Mutating a nanobody against a Rhizobium DUF3102 protein

The target is a DUF3102 domain-containing protein from Rhizobium, possibly just one domain of it.

Target sequence: MRQIHVEGVGIMRELTDWEMMRLNKLRGPNKAIAPMAFGLGMTYRQYRKLTPEQQRACWEASNDLTRPEGDMKLKRAR

Its site is mostly helical. It includes D17, M20, M21, L23 and N24, then K31, A32 and P35, and further along W59, S62, N63 and T66. Loop residues such as L15, R67 and P68 also contribute.

Starting nanobody: QVQLVESGGGLVQAGDSLRLSCAASGRTSGIYYSGWFRQALGKEREFVAVINLSSGSTYYTDSVKGRFTISRDNAKNTVYLQMNSLKPEDTAVYYCARGFPIDPDWISYPSFYRYWGQGTQVTVSS

This is the structural model for those sequences.
């Protein structure tokens, strides 16, 4: 499984099919942060204590873990 | 477990049409949302369209409504994006994505899609 190191935060991993199924069925305010919290192995409370800059880096990492490696038209953001 | 392969991209002139295909293989149980994102050079991935393979319900981003049509052939495990009246602004790499069903408010977020293709280039010249 792919992983991304998020500076000052930790390692974000790809989610399993089961985690993705649970994520997609979530309701309520935690859904917006759930991909990052699951990927980091954090509780929602732990994730919310990160700085806004750290949370943006985690959001970018979560999105990057969905990118195919070596996309011929994309520049690597990290 | 699921492989997605896009095809049908190319270089066309403004006003032309193209049809993209996304063939899926492997276990697809419960993975009923199939859609397209696109990424232009220097931009973030943008949601284009999604179809629920079970219900047939479709959603489109505003900029493609009336021009693009997403459809399915469940027997072939394939989803299509018919792109009509193409504009230079449609130039991008187009990615097929699949995921478990999600509320419509979240369909535009890449993090909720489990499987992704490698992309196919669409270039629309003036």

The nanobody meets the site through its CDR3 loop and several framework residues. Numbering is sequential along each chain and follows no antibody scheme. Each step mutates the best design so far, called the template. Every gain, loss or neutral effect described here is estimated by computation, as is every structure, and none is measured.

Q: What happens when the starting CDR3 receives I102→V, F112→L, Y113→H and R114→S?

A: The set is predicted to be very damaging, and no reliable binding pose emerges. In the template, F112 lies against target L23, N24, K31 and P35, while binder R114 forms a salt bridge with target D17. Losing the ring and the charge could both matter, but the four mutations cannot be judged separately.

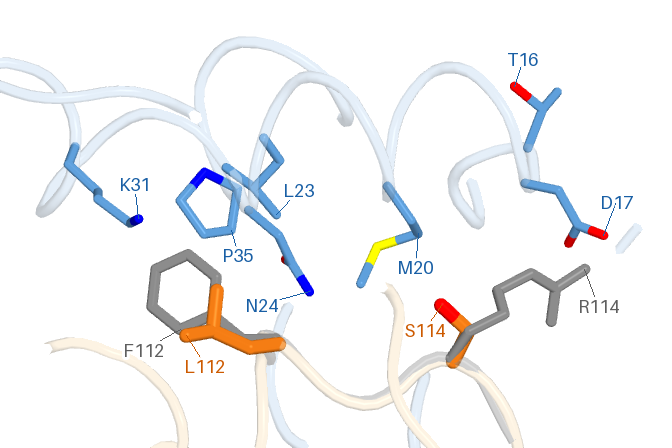
F112→L and R114→S are overlaid on the earlier pose near target D17, L23 and P35, with old side chains gray, new ones orange and target residues blue. Dashes in these pictures mark polar contacts in a single prediction; the description keeps to bonds found in a majority of the models.

Q: How does S111→Y, also in CDR3, fare alone?

A: It is predicted to be advantageous, and the variant becomes the template. Serine touches target P35 and hydrogen-bonds to S62 and N63. Tyrosine gives up those bonds but reaches W59 as well as P35, and binder Y115 gains packing against target D17. Covering the two nonpolar rings seems to be worth more than the serine's polar contacts.

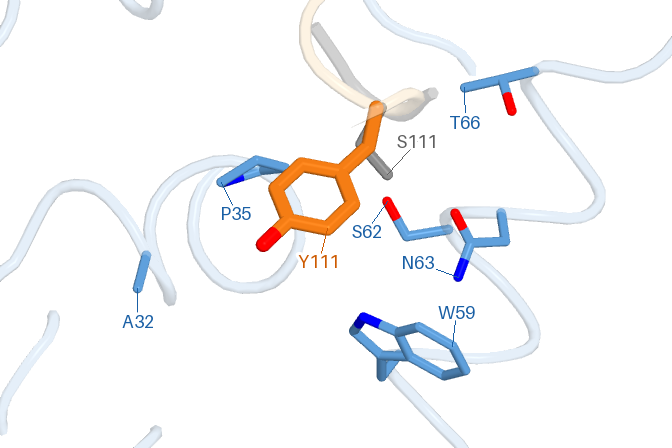
S111→Y is shown with target P35, W59, S62 and N63.

Q: What follows from F100→Q, I102→Y, W106→E and F112→W together?

A: Heavy damage is predicted, with no dependable placement on the target. The template's F100 covers target M20 and M21, and its W106 rests on target K31 and A32. Polar replacements may serve these surfaces poorly, and larger side chains at 102 and 112 may crowd the loop, though no single cause is isolated.

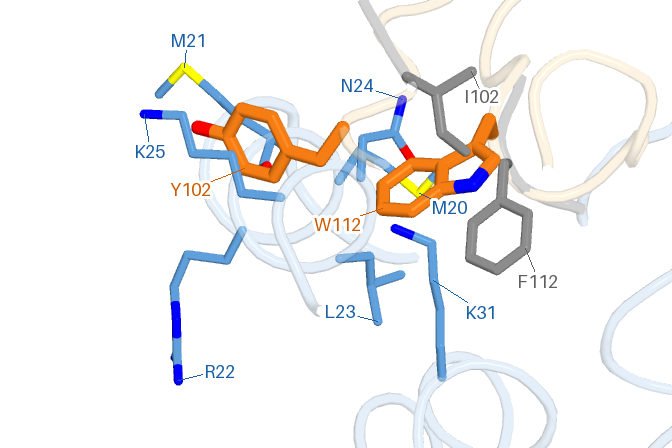
I102→Y and F112→W are overlaid on the earlier pose beside target L23, N24 and K31.

Q: What is the effect of combining F100→Y, I102→T, W106→Y and Y111→P?

A: This combination is predicted to be advantageous, and all four mutations enter the template. Binder Y100 still covers target M20, M21 and N24, though it lacks the phenylalanine's D17 contact and backbone bond to N24. Binder Y106 keeps the contacts with target K31 and A32.

Where isoleucine only packed against target N24 and K31, threonine brings a hydroxyl and hydrogen-bonds to both, as well as to the N24 backbone. Binder P111 fits against target P35, W59, S62 and N63, and binder Y109 now reaches W59 too. These gains plausibly outweigh the hydrogen bonds that binder R114 and W116 lose to the target backbone, but this step alone cannot divide the credit.

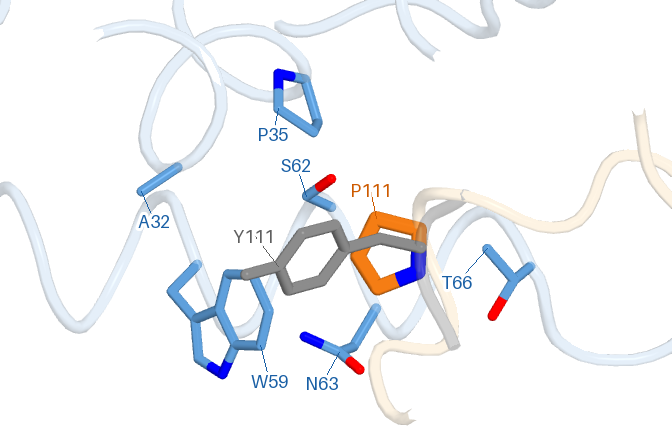
Y111→P is shown among target P35, W59, S62 and N63.

Q: How does the template respond to P101→E, P110→L, Y113→L and Y115→W?

A: The mutations are predicted to be severely damaging, leaving the pose uncertain. Binder P101, P110 and Y113 only graze the target, whereas Y115 hydrogen-bonds to target D17. Removing that hydroxyl may hurt, as may removing two prolines that restrict the loop's shape.

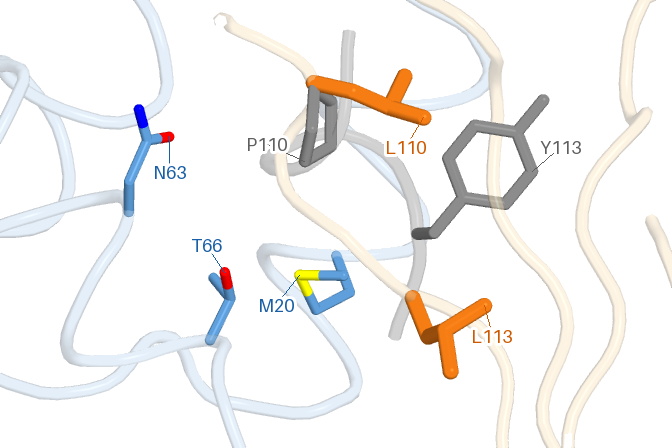
P110→L and Y113→L appear near target M20, N63 and T66.

Q: What does the single mutation Y106→S do?

A: It is predicted to be very damaging, and no convincing complex is modelled. Tyrosine, like the tryptophan before it, lies against target K31 and A32. Serine is probably too short to cover the lysine's hydrocarbon chain and the neighbouring alanine.

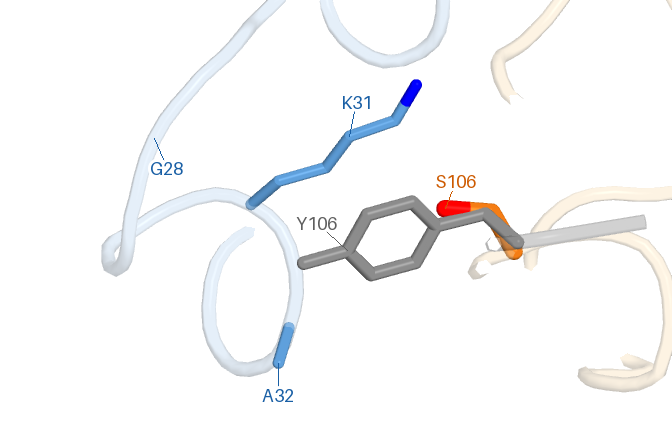
Y106→S is shown beside target G28, K31 and A32.

Q: What comes of Y100→F, Y106→D, P111→H and F112→Q?

A: Together they are predicted to be highly damaging, with no trustworthy pose. In the template, Y106 and F112 both touch target K31, and binder P111 and F112 share target P35. Polar replacements may break up this connected patch of packing. Phenylalanine at 100 is a less likely culprit, since earlier templates carry it.

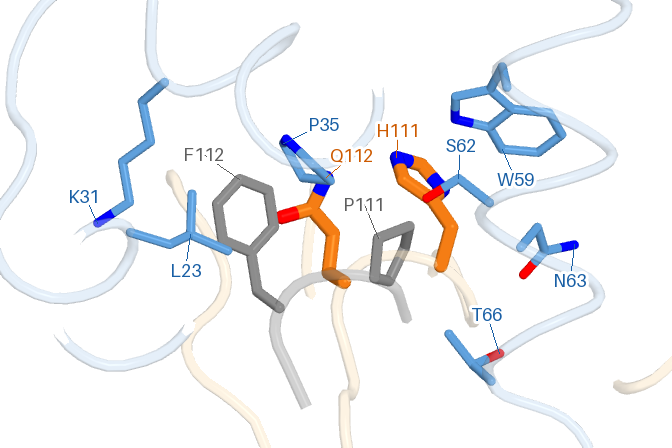
P111→H and F112→Q appear with target L23, K31, P35 and W59.

Q: How do the aromatic exchanges Y100→F, Y106→H, F112→Y and Y115→F turn out?

A: They are predicted to be very damaging, and the nanobody cannot be placed reliably. Binder F115 lacks the hydroxyl suited to target D17, binder Y112 adds one where the template meets nonpolar target L23 and P35, and histidine at 106 is smaller and more polar. Any of these might contribute.

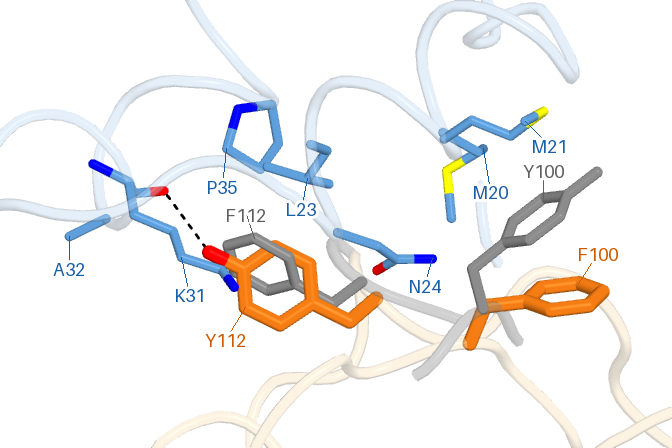
F112→Y and Y100→F are shown near target M20, M21, L23 and P35.

Q: What about Y100→W by itself?

A: This mutation is predicted to be tolerated, with about the same result, and the template keeps Y100. Tryptophan retains the packing on target M20, M21 and N24, adding a D17 contact and a backbone hydrogen bond to N24. Meanwhile binder T102 loses a hydrogen bond to target N24, so gains and losses may cancel.

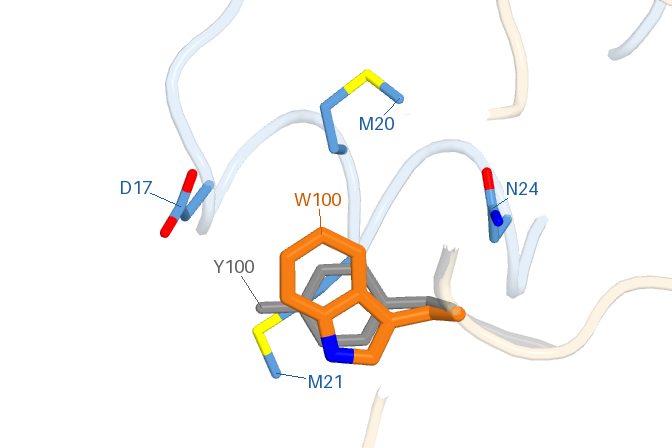
Y100→W is shown against target D17, M20, M21 and N24.

Q: What happens one position along, with P101→I?

A: The prediction is strongly damaging. Both residues merely brush target N24, but the binder's neighbouring T102 loses its packing on N24 and hydrogen bonds to target N24 and K31. Proline's constrained backbone probably helps hold the threonine in position.

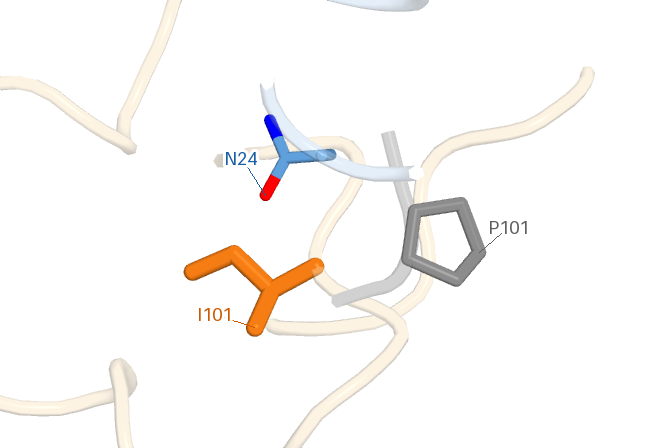
P101→I appears next to target N24.

Q: Where do Y100→G, Y106→F, Y113→E and Y115→D lead?

A: This set is predicted to be severely damaging and yields no credible pose. Glycine leaves nothing to cover target M20 and M21, and aspartate at 115 puts a negative charge where tyrosine bonded to the acidic target D17. Both are plausible causes, though neither is tested alone.

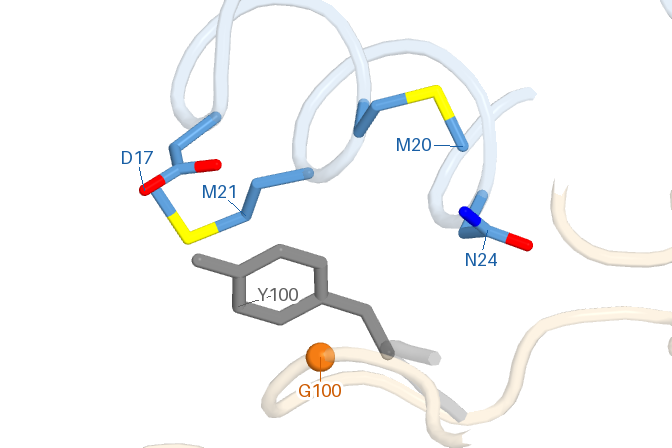
Y100→G is overlaid on the earlier pose near target D17, M20, M21 and N24.

Q: How does a small polar residue fare in P101→T?

A: It is predicted to be very damaging. The new threonine hydrogen-bonds to target K31 and, through its backbone, to N24. However, binder T102 loses its packing and both hydrogen bonds with target N24. As with isoleucine, the cost seems to lie in disturbing the neighbour.

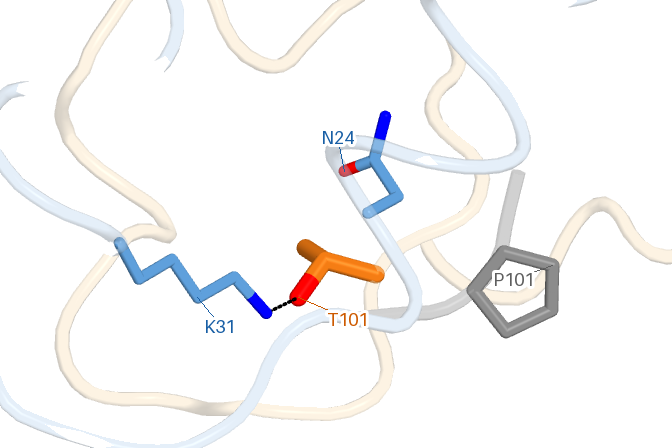
P101→T is shown with target N24 and K31.

Q: What is the outcome of Y100→L?

A: Leucine is predicted to be highly damaging, and the pose becomes uncertain. Tyrosine and tryptophan both spread across target M20, M21 and N24. Hydrophobicity alone appears insufficient here, perhaps because a broad, flat ring suits the methionines better than a branched chain.

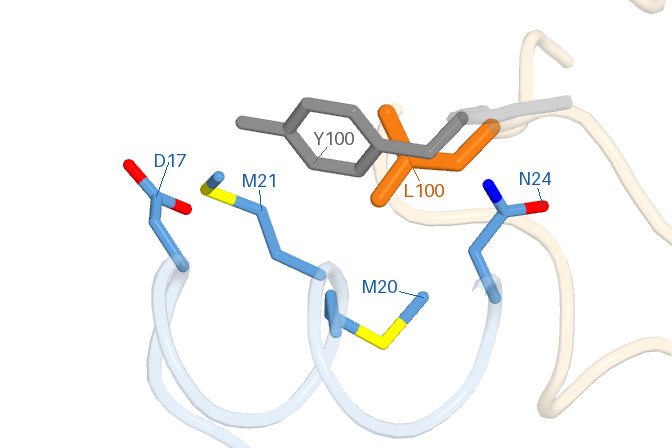
Y100→L appears beside target M20, M21 and N24.

Q: What if P111→S restores the starting residue?

A: The reversal is predicted to be very damaging. Serine again hydrogen-bonds to target S62 and N63 and touches P35, but it loses W59. This single mutation shows that proline matters in the template, probably through its wider packing and its rigidity. Binder E44 also ends up near target E60, a possible source of repulsion.

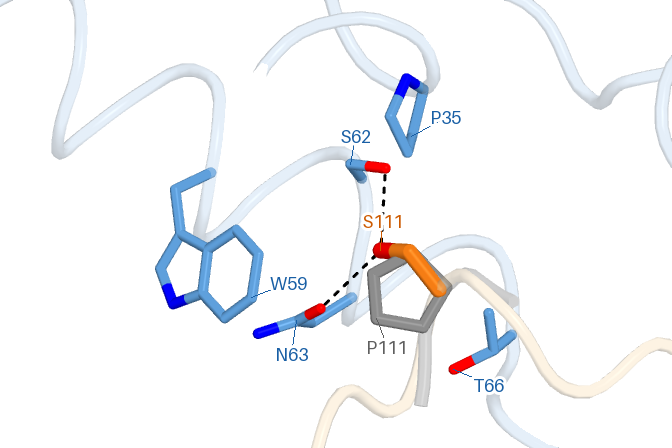
P111→S is shown among target P35, W59, S62 and N63.

Q: What does F112→R do on its own?

A: Severe damage is predicted, with no reliable bound arrangement. Phenylalanine sits among target L23, K31 and P35, with its backbone bonded to N24. Arginine would bring a positive charge into largely nonpolar surroundings and close to a lysine, a likely mismatch.

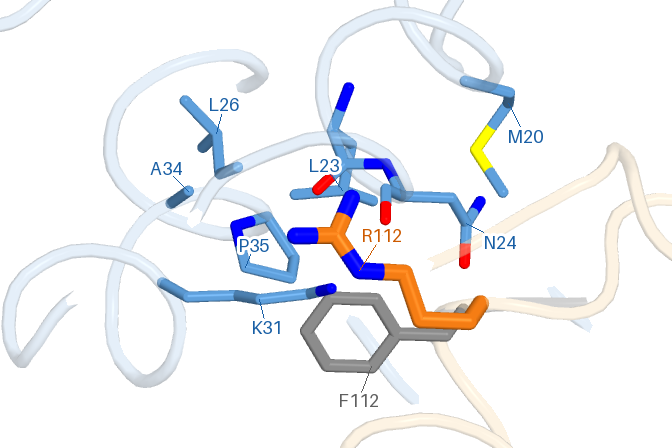
F112→R is overlaid on the earlier pose among target L23, N24, K31 and P35.

Q: How does P111→M compare with the template?

A: It is predicted to be damaging, though less so than serine. Methionine keeps target P35 and W59 but loses proline's contacts with S62 and N63. This fits the idea that reaching W59 helps, as with tyrosine, while compact proline fills the spot more completely.

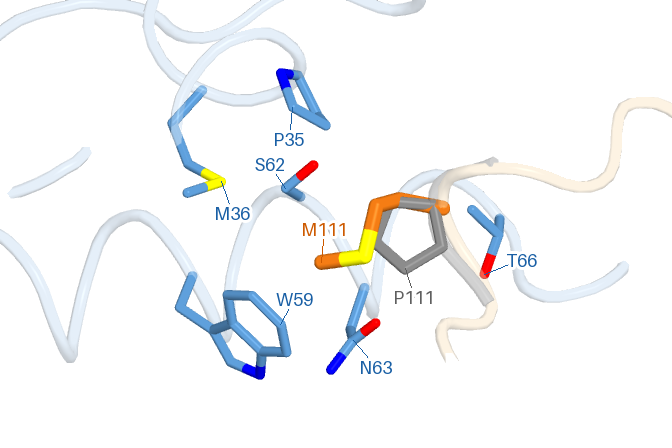
P111→M appears with target P35, W59, S62 and N63.

Q: What results from R114→K, near the end of CDR3?

A: Lysine is predicted to be advantageous and joins the template. Arginine forms a salt bridge with target D17 and rests on M20. Lysine packs against both and hydrogen-bonds to the backbone of target L15. Its slimmer tip may fit this edge of the site better, although the contacts do not clearly explain why that outweighs the salt bridge.

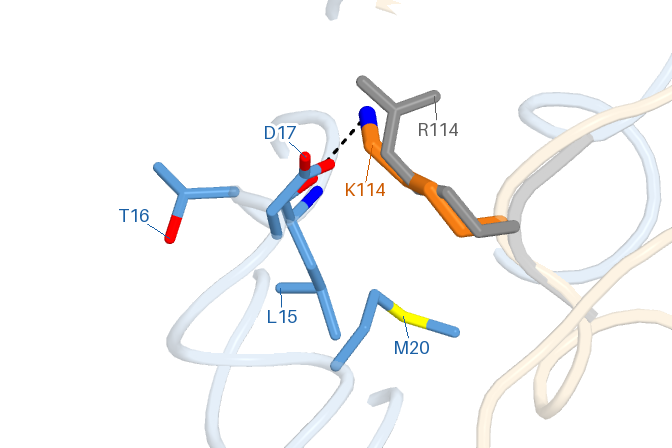
R114→K is shown beside target L15, D17 and M20.

Q: What happens when N52→D in CDR2 accompanies T102→I, I107→V and P111→A in CDR3?

A: The group is predicted to be very damaging. Binder positions 52 and 107 make no consistent target contact before or after. Isoleucine at 102 loses the hydrogen bonds to target N24 and K31, and alanine at 111 keeps only target P35. These losses are the likeliest explanation, despite new backbone bonds from binder Y100 and P101 to target N24, but their shares are unknown.

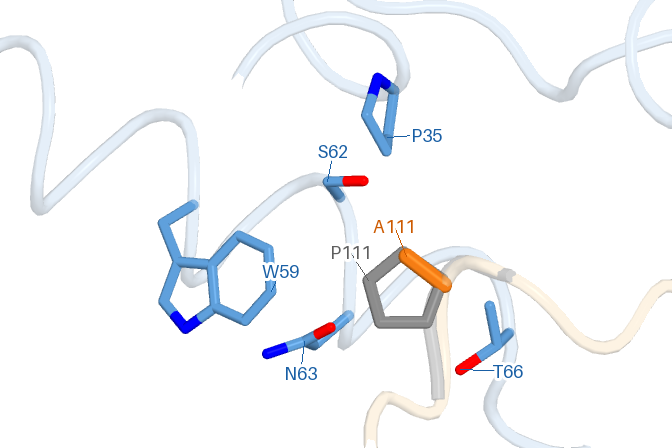
P111→A is shown near target P35, W59, S62 and N63.

The best design overall carries F100→Y, I102→T, W106→Y, S111→P and R114→K. Together these are predicted to be strongly advantageous over the start, and the interface is modelled with confidence.

Final sequence: QVQLVESGGGLVQAGDSLRLSCAASGRTSGIYYSGWFRQALGKEREFVAVINLSSGSTYYTDSVKGRFTISRDNAKNTVYLQMNSLKPEDTAVYYCARGYPTDPDYISYPPFYKYWGQGTQVTVSS

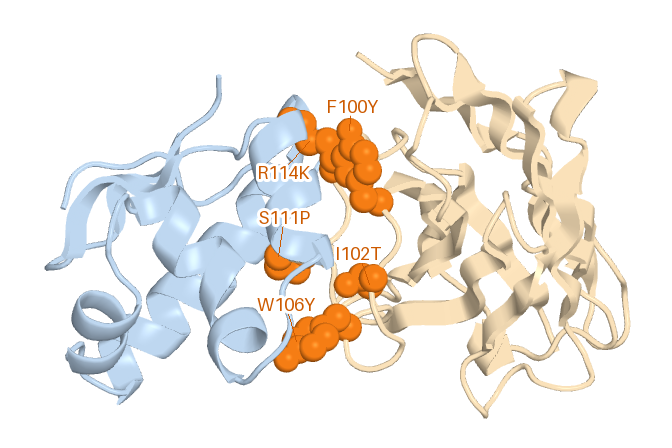
The whole final complex shows the target in pale blue and the binder in pale orange, with side chains that differ from the start as orange spheres.

Against this target, the predictions favor a CDR3 with aromatic rings at three positions: tyrosine or tryptophan at 100 over target M20 and M21, tyrosine at 106 against target K31 and A32, and phenylalanine at 112 among target L23, K31 and P35. They favor proline at 111 against target P35 and W59, and lysine at 114 beside target L15 and D17. Proline is also preferred at 101, apparently to position binder T102 for hydrogen bonds with target N24 and K31.

In the final model, binder D103 pairs with target K31, binder Y109 touches target W59, and binder Y115 bonds to target D17. Framework Q39, R45, Y95 and W116, which no step varies, meet the target from N63 to P68. The predictions argue against replacing P101 or P111, removing the ring at 100 or 106, or putting a positive charge at 112. Even swaps among similar aromatic residues can be costly when several come together.